# Antibody contacts with a Burkholderiaceae plasmid stabilization protein

Target, a plasmid stabilization protein from Burkholderiaceae: MDLKFLHEALDRLETDAGFDHDLPQAVVRAYRKRLAVFRSATSRHDLLASRSLGMTCQAGGGRCRASLIDNFALVFEIVDDDSLVTVVSINSVESEMSI

Starting antibody Fv, numbered sequentially along each chain: VH: EVQLQESGPSLVKPSQTLSLTCSVTGDSVSNLVLSWIRKFPGNKLEYMGYILLSGSTVYHPSLKSRISITRDTSKNQYYLQLNSVTTEDTATYYCASVDKQVWGAGTTVTVSS VL: DIVLTQSPATLSVTPGDSVSLSCRASQSVYKFLHWYQQKSHESPRLLIKYASTLVSGIPSRFSGSGSGTDFTLSINSVETEDFGMYFCQQVLTELPTFGGGTKLEIK

Co-folded model of the target and the binder:
């Protein structure tokens, strides 16, 4: 699937190996791993079948989450008839919004 | 080039619903992540919420029970509804594109009897 | 919620002075912090993205520094056009939050 990023930093975390925005390296590695799953998938069904992704979505198939590590979560959407993933945020900890 | 413009009433009575419109030019509302932000007297900013490409919404927790953000692709507009307003909702309201970093000019709303 | 505390609330200076504005986060936002300027009767203008990246078209007298919980916006040699409100914003979490603002005013 193709990716779109809500913020340019989310794109750069994938594309620039030396770039981390001072995030823990384990979090950045987990993030890149999740994006690789998105890029190789051809549908929402492929993503749901991925046990490593462990995703949950709002009713109606809107906003989705996947756990990273260290209380980080990846927030994203699947749009355009399962052709596009919009990467929304890397959330951290207690201020996290409920789905 | 994306442009945003707020419209709606300048005066709303307490307990009523505040309804604002944002008119969008330069792209479709369905291609943008679109938000509402307000500035209170005393210059405090509050990120009220936004609507994602899927139509899913994210709201400030303190507003979740009374806020609604919606869009109309045919008019190329998106909307704020804020129910049960009080004088504490007096603010300048901005529509903004999250992903394009573009802001409207703002519209001042006073909540008063 | 991540609370951003800006200090001082008001900073009175003479044009030509160099100043620093502080933003402190209640927990680490890493480098996911923006700085905005808002002049009277205008919408906010993005100055600095991701703690230290100057936005295209913003004068080089503006700079940002910090990571984690402590951030600084610096203005080297304040000009008369720089007076107004300055806000920090964290963009780490799904719902961004703003600091309380610093008013930069003429002494």
């Amino acid at each position: 699937m193709d990716l779109k990023f809500l913020h340019e930093a989310l794109d750069r975390l994938e594309t620039d190996a030396g770039f981390d925005h001072d995030l823990p390296q384990a979090v950045v590695r987990a993030y890149r791993k999740r994006l690789a799953v998105f890029r190789s998938a051809t549908s929402r069904h492929d993503l749901l079948a991925s046990r490593s992704l462990g995703m949950t979505c709002q009713a109606g198939g809107g906003r989705c989450r996947a756990s990273l590590i260290d209380n980080f979560a990846l927030v994203f959407e699947i749009v355009d008839d399962d052709s596009l993933v919009t990467v929304v945020s890397i959330n951290s900890v207690e201020s996290e919004m409920s789905i | 080039e994306v442009q945003l413009q707020e419209s709606g009433p300048s005066l709303v009575k307490p307990s009523q619903t505040l309804s604002l419109t944002c008119s969008v030019t330069g792209d479709s509302v369905s291609n943008l992540v679109l938000s509402w932000i307000r500035k209170f007297p005393g210059n405090k900013l509050e990120y009220m919420g936004y609507i994602l490409l899927s139509g899913s919404t994210v709201y400030h927790p303190s507003l979740k029970s009374r806020i609604s953000i919606t869009r109309d692709t045919s008019k190329n507009q998106y909307y704020l509804q804020l129910n049960s307003v009080t004088t504490e909702d007096t603010a300048t309201y901005y529509c903004a594109s999250v992903d394009k970093q573009v802001w409207g000019a703002g519209t001042t709303v006073t909540v008063s009897s | 919620d991540i609370v951003l505390t800006q200090s001082p609330a008001t900073l009175s200076v003479t044009p030509g002075d160099s100043v620093s504005l502080s933003c402190r986060a209640s927990q680490s936002v890493y480098k996911f912090l923006h700085w905005y300027q808002q002049k009277s009767h205008e919408s906010p203008r993005l100055l600095i993205k991701y703690a230290s990246t100057l936005v295209s078209g913003i004068p080089s007298r503006f700079s940002g520094s910090g990571s984690g919980t402590d951030f600084t916006l610096s203005i080297n040699s304040v000009e008369t056009e720089d007076f107004g409100m300055y806000f920090c914003q964290q963009v780490l979490t799904e719902l961004p939050t703003f600091g309380g603002g610093t008013k930069l005013e003429i002494k």

All structures and binding outcomes described here were computed, and none was measured.

## The light-chain loops

The first step was light F32->I, at a CDR-L1 ring that rested against target H21 and L23. The model judged the variant less likely to bind than the starting design, which remained the baseline. Isoleucine kept H21 but lost L23, suggesting that it was too short to span both.

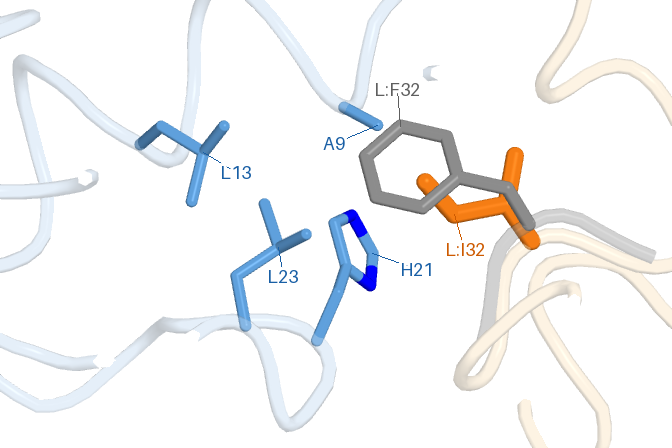
Light F32->I beside target H21 and L23, with the old side chain gray, the new one orange and target residues blue. Only one of the repeated predictions is pictured each time, with dashes for its possible hydrogen bonds; only those that persist from model to model count as bonds in the text.

Step 2, light L95->Y, changed a CDR-L3 leucine that had no lasting contact with the target. This design was more likely to bind, by the model, and became the baseline. The tyrosine lay against target V93, so its greater reach probably supplied a new hydrophobic contact.

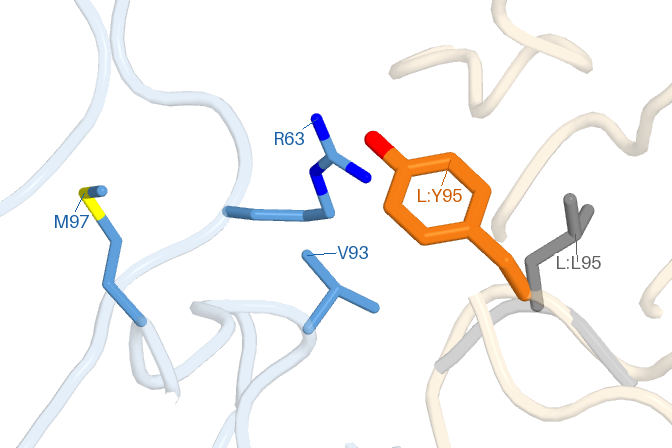
Light L95->Y with target R63, V93 and M97.

## CDR-H2 and the light-chain contacts

Step 3 combined heavy S56->D with light Y95->V. The serine had grazed target Q58, G62, R63 and E77, while the tyrosine covered V93. Binding became far less likely in the model, and the baseline stood. Valine made no persistent contact, and aspartate only brushed Q58 and R63. Losing the V93 contact or placing an acid near target E77 could each have contributed.

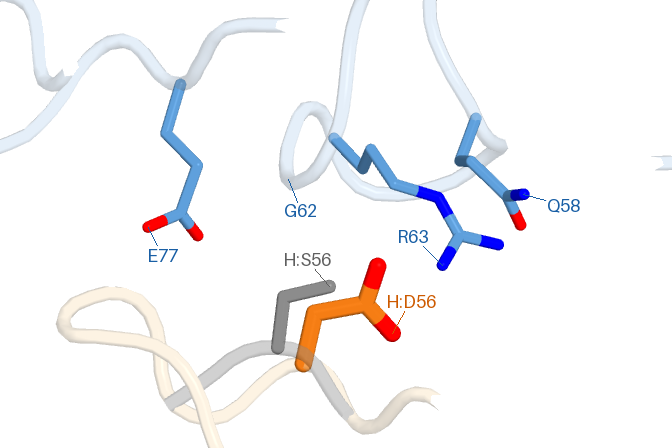
Heavy S56->D with target Q58, G62, R63 and E77.

Step 4 made heavy T57->Q and light Y30->H/K31->R/L92->R. Heavy T57 had skimmed target R63; light Y30 had contacted L23, P24 and F72, K31 had met H21 and D22, and L92 had touched N91. The model rated the set less likely to bind, and it was dropped. Histidine hydrogen-bonded to the target D22 backbone but lost P24 and F72, while the arginines bonded to H21 and S92. The added polar contacts may not have repaid the lost hydrophobic ones.

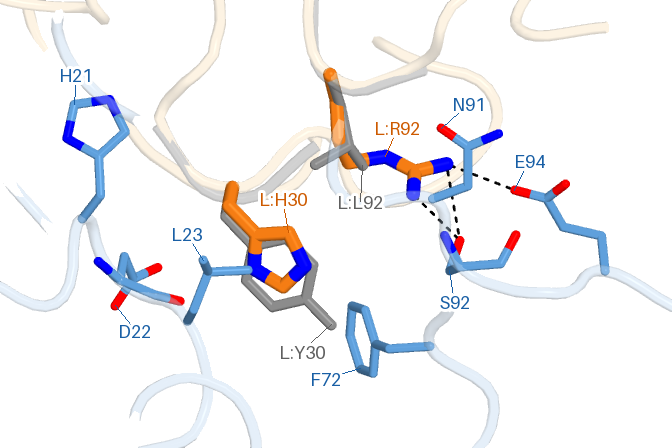
Light Y30->H/L92->R with target H21, D22, L23, F72, N91 and S92.

In step 5, light Y50->M/T93->D, the CDR-L2 tyrosine had lain against target E8, A9 and H21 and bonded to the A9 backbone; the threonine had only brushed S89, N91 and V93. The modelled likelihood of binding was about the same, so the baseline was retained. Methionine kept A9 and H21 without the hydrogen bond, and aspartate settled against N91. Either both replacements were tolerated or their effects cancelled.

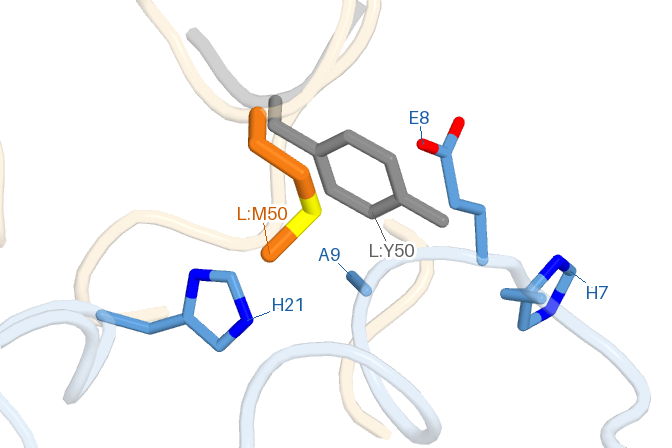
Light Y50->M with target H7, E8, A9 and H21.

Step 6 joined heavy L52->F/S56->R to light K31->L/T93->I. Heavy L52 had contacted target R63, E77 and V88, and light K31 had met H21 and D22; the other two had touched the target only faintly. By the model, this variant was far less likely to bind, and it was discarded. Arginine formed a salt bridge with target E77 but sat close to the positive R63. Heavy F52 and V58 lacked the earlier R63 contacts, suggesting that bulk and repulsion had unsettled CDR-H2, though the light-chain replacements may also have mattered.

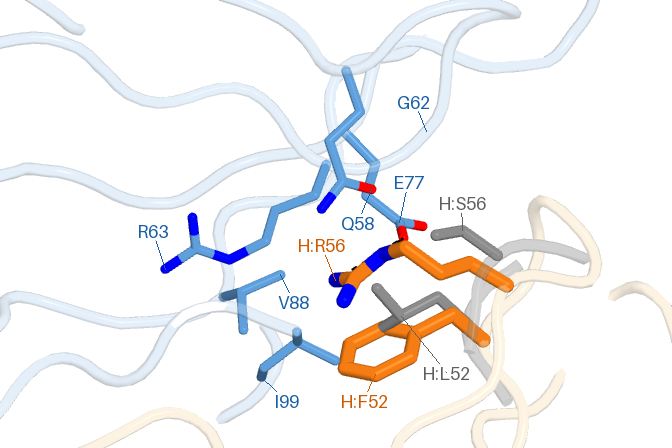
Heavy L52->F/S56->R with target G62, R63, E77 and V88.

Step 7, light F32->L/Y95->F, altered the rings that touched target H21 and L23, and V93, respectively. The pair was far less likely to bind in the model and was not kept. Leucine missed L23, as isoleucine had, and phenylalanine left V93 to graze M97 and I99. An aromatic ring alone therefore seemed insufficient to hold the contact at light 95.

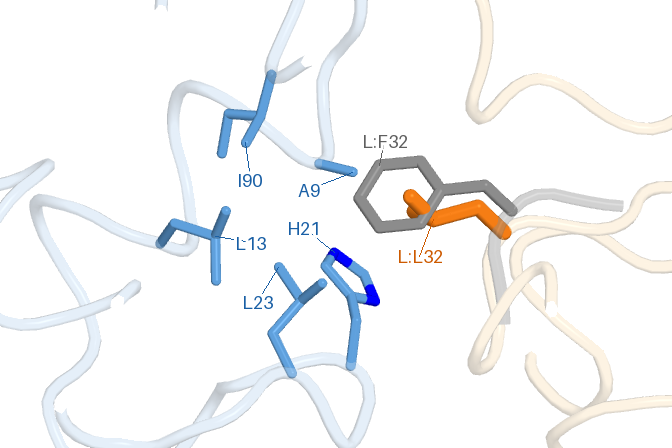
Light F32->L with target A9, L13, H21, L23 and I90.

## The target's N-terminal segment and CDR-L3

Step 8 paired heavy N31->G, whose backbone had bonded to target K4, with light V91->I, which had rested on H7. The model found the result more likely to bind, making it the baseline. Glycine only brushed K4, heavy D99 moved against that lysine, and isoleucine retained H7. The larger side chain may have fitted H7 more snugly, but the contacts gave no clear explanation.

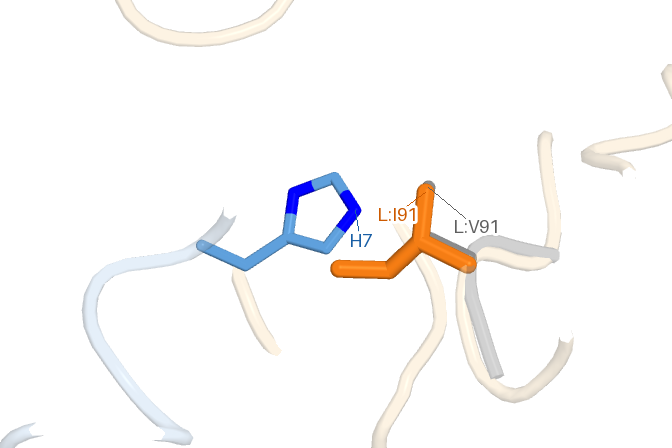
Light V91->I beside target H7.

Step 9 introduced heavy V33->F/V98->I and light L92->K/T93->N. Both valines had contacted target L6, while light L92 and T93 lay against N91 and V93, respectively. Binding was again more likely, by the model, and all four were carried forward. Phenylalanine covered target F5, L6 and T86, with heavy I98 and Y50 also on L6. Lysine bonded to the target I90 backbone, and asparagine touched N91 and bonded to the S92 backbone. These gains plausibly outweighed the loss of two CDR-H2 backbone bonds to target E77, although no replacement could be credited alone.

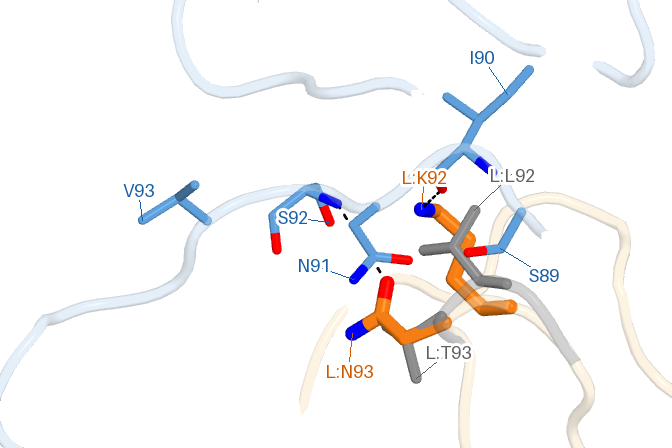
Light L92->K/T93->N with target I90, N91, S92 and V93.

## CDR-H3 and the surrounding loops

Step 10 tested heavy D99->E with light P96->L. The aspartate had grazed target L6, and the proline had no regular partner on the target. The model's likelihood of binding was essentially unchanged, as was the baseline. Neither new side chain engaged the target any further, consistent with peripheral positions.

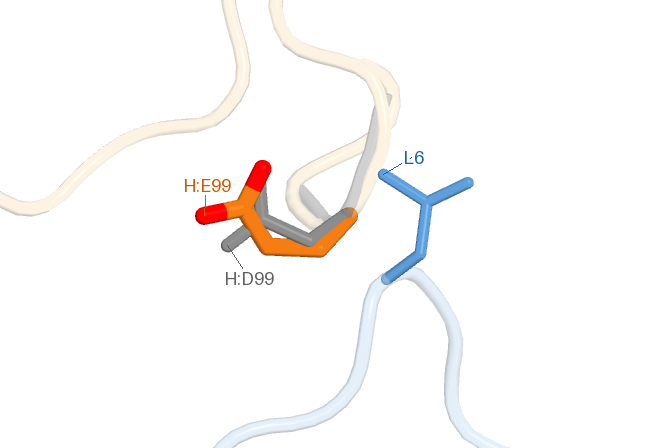
Heavy D99->E near target L6.

In step 11, heavy G55->D/D99->E, the same replacement accompanied one at a CDR-H2 glycine with no sustained target contact. The variant was about as likely to bind, by the model, and was set aside. Aspartate found no partner, and glutamate merely skimmed target K4, F5 and L6, so both probably stayed largely exposed to solvent.

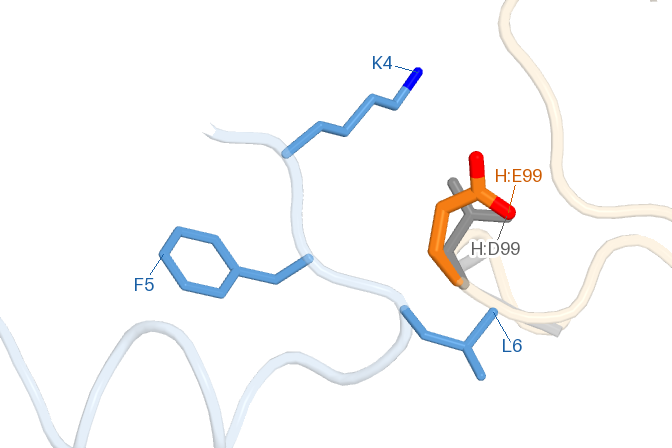
Heavy D99->E near target K4, F5 and L6.

Step 12 comprised heavy I98->V and light Y50->F/I91->S/K92->F. The isoleucines had contacted target L6 and H7, respectively; the tyrosine had bonded to the E8 and A9 backbone, and the lysine to that of I90. The model made this design less likely to bind, and the baseline held. Both phenylalanines kept contact without those bonds, serine scarcely reached H7, and light N93 lost N91 and S92. Since step 5 had tolerated removal of the light Y50 hydroxyl, the loosened CDR-L3 was a plausible cause.

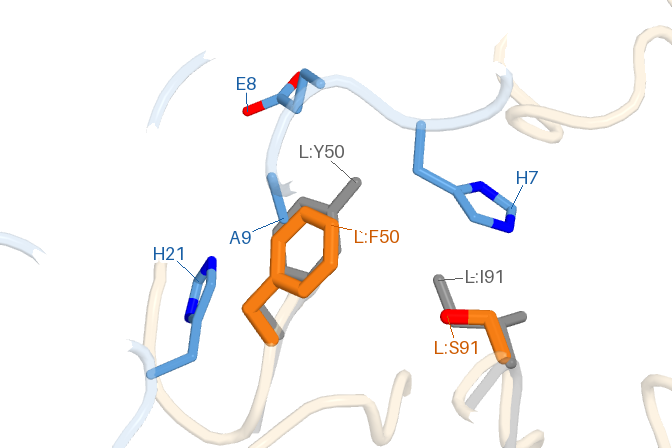
Light Y50->F/I91->S with target H7, E8, A9 and H21.

Step 13 isolated heavy D99->E, at the aspartate that brushed target L6. It left binding about equally likely in the model and was not adopted. Glutamate again only grazed target K4, F5 and L6, suggesting that the length of this acid mattered little.

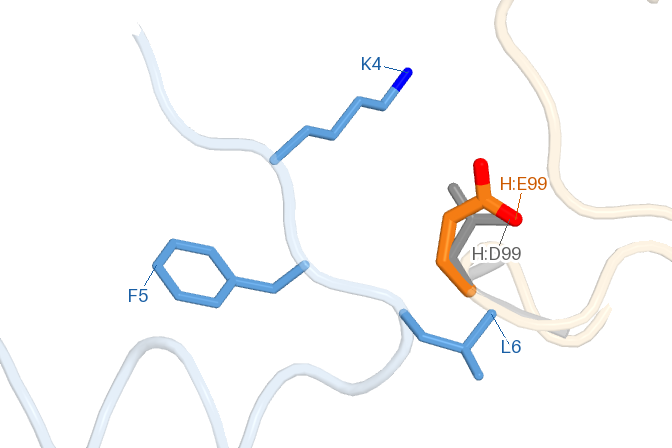
Heavy D99->E alone, with target K4, F5 and L6.

## CDR-H1 and CDR-L3

Step 14 made heavy G31->K/L53->K and light K92->L/N93->G. Heavy G31 had skimmed target K4, and L53 had brushed K4, E77, V79, L84 and T86; the light pair had bonded to the I90 and S92 backbone. Far less likely to bind by the model, the variant was rejected. Light G93 made a backbone bond to I90, but both earlier bonds disappeared. Heavy K31 bonded to K4 through its backbone, while K53 formed no salt bridge with E77. Added positive charge near K4 and the lost CDR-L3 side chains were both possible causes.

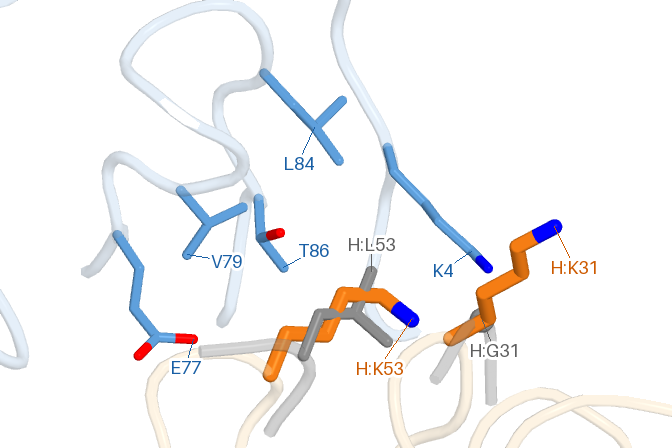
Heavy G31->K/L53->K with target K4, E77, V79, L84 and T86.

Step 15 combined heavy G31->K/F33->V/I98->T with light N93->S. The glycine had grazed target K4, the phenylalanine had covered F5, L6 and T86, the isoleucine had met L6, and the asparagine had engaged N91 and S92. The model scored this set far less likely to bind, leaving the baseline in place. Valine and threonine touched only L6, heavy Y50 withdrew from it, and serine scarcely reached N91. A new salt bridge between heavy D99 and target K4 apparently could not compensate for the thinner packing.

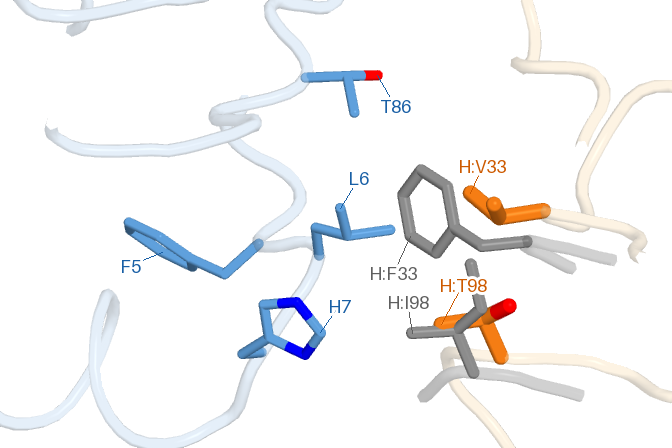
Heavy F33->V/I98->T with target F5, L6, H7 and T86.

## What the predictions favored

The best design came from step 9 and carried heavy N31->G/V33->F/V98->I and light V91->I/L92->K/T93->N/L95->Y. By the model, it was far more likely to bind than the starting design, and its interface was predicted with confidence.

Its sequence was: VH: EVQLQESGPSLVKPSQTLSLTCSVTGDSVSGLFLSWIRKFPGNKLEYMGYILLSGSTVYHPSLKSRISITRDTSKNQYYLQLNSVTTEDTATYYCASIDKQVWGAGTTVTVSS VL: DIVLTQSPATLSVTPGDSVSLSCRASQSVYKFLHWYQQKSHESPRLLIKYASTLVSGIPSRFSGSGSGTDFTLSINSVETEDFGMYFCQQIKNEYPTFGGGTKLEIK

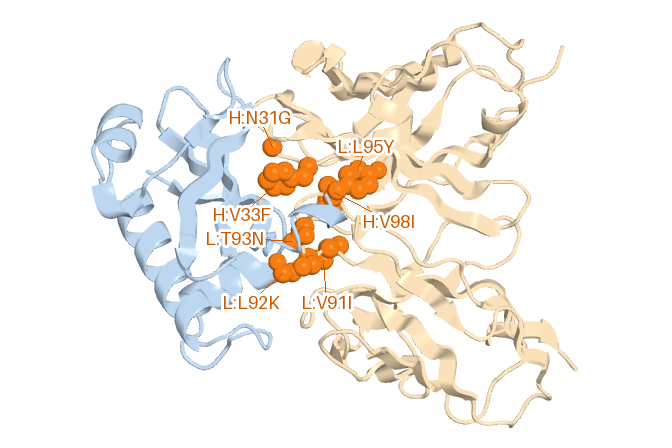
The final complex, with the target pale blue, the binder pale orange and side chains that differ from the start as orange spheres.

The predictions favored substantial hydrophobic side chains along target F5, L6 and H7: phenylalanine at heavy 33 and isoleucine at heavy 98 and light 91. They also favored aromatic rings at light 30 and 32 over target H21, L23 and F72, tyrosine at light 95, and hydrogen-bonding residues at light 92 and 93 beside target I90 to S92. Only the preferences at light 32 and 95 rested on single replacements. Salt bridges from light K49 to target E8 and from light E94 to R63 and R65 were present at both start and finish, but were never tested.

Near target R63 and E77, the model preferred designs that kept heavy L52 and the small, neutral S56. Designs with a charge at heavy 56, lysine at heavy 31 or smaller side chains on the hydrophobic patches fared worse, so the predictions argued against these, even where they came with a new salt bridge.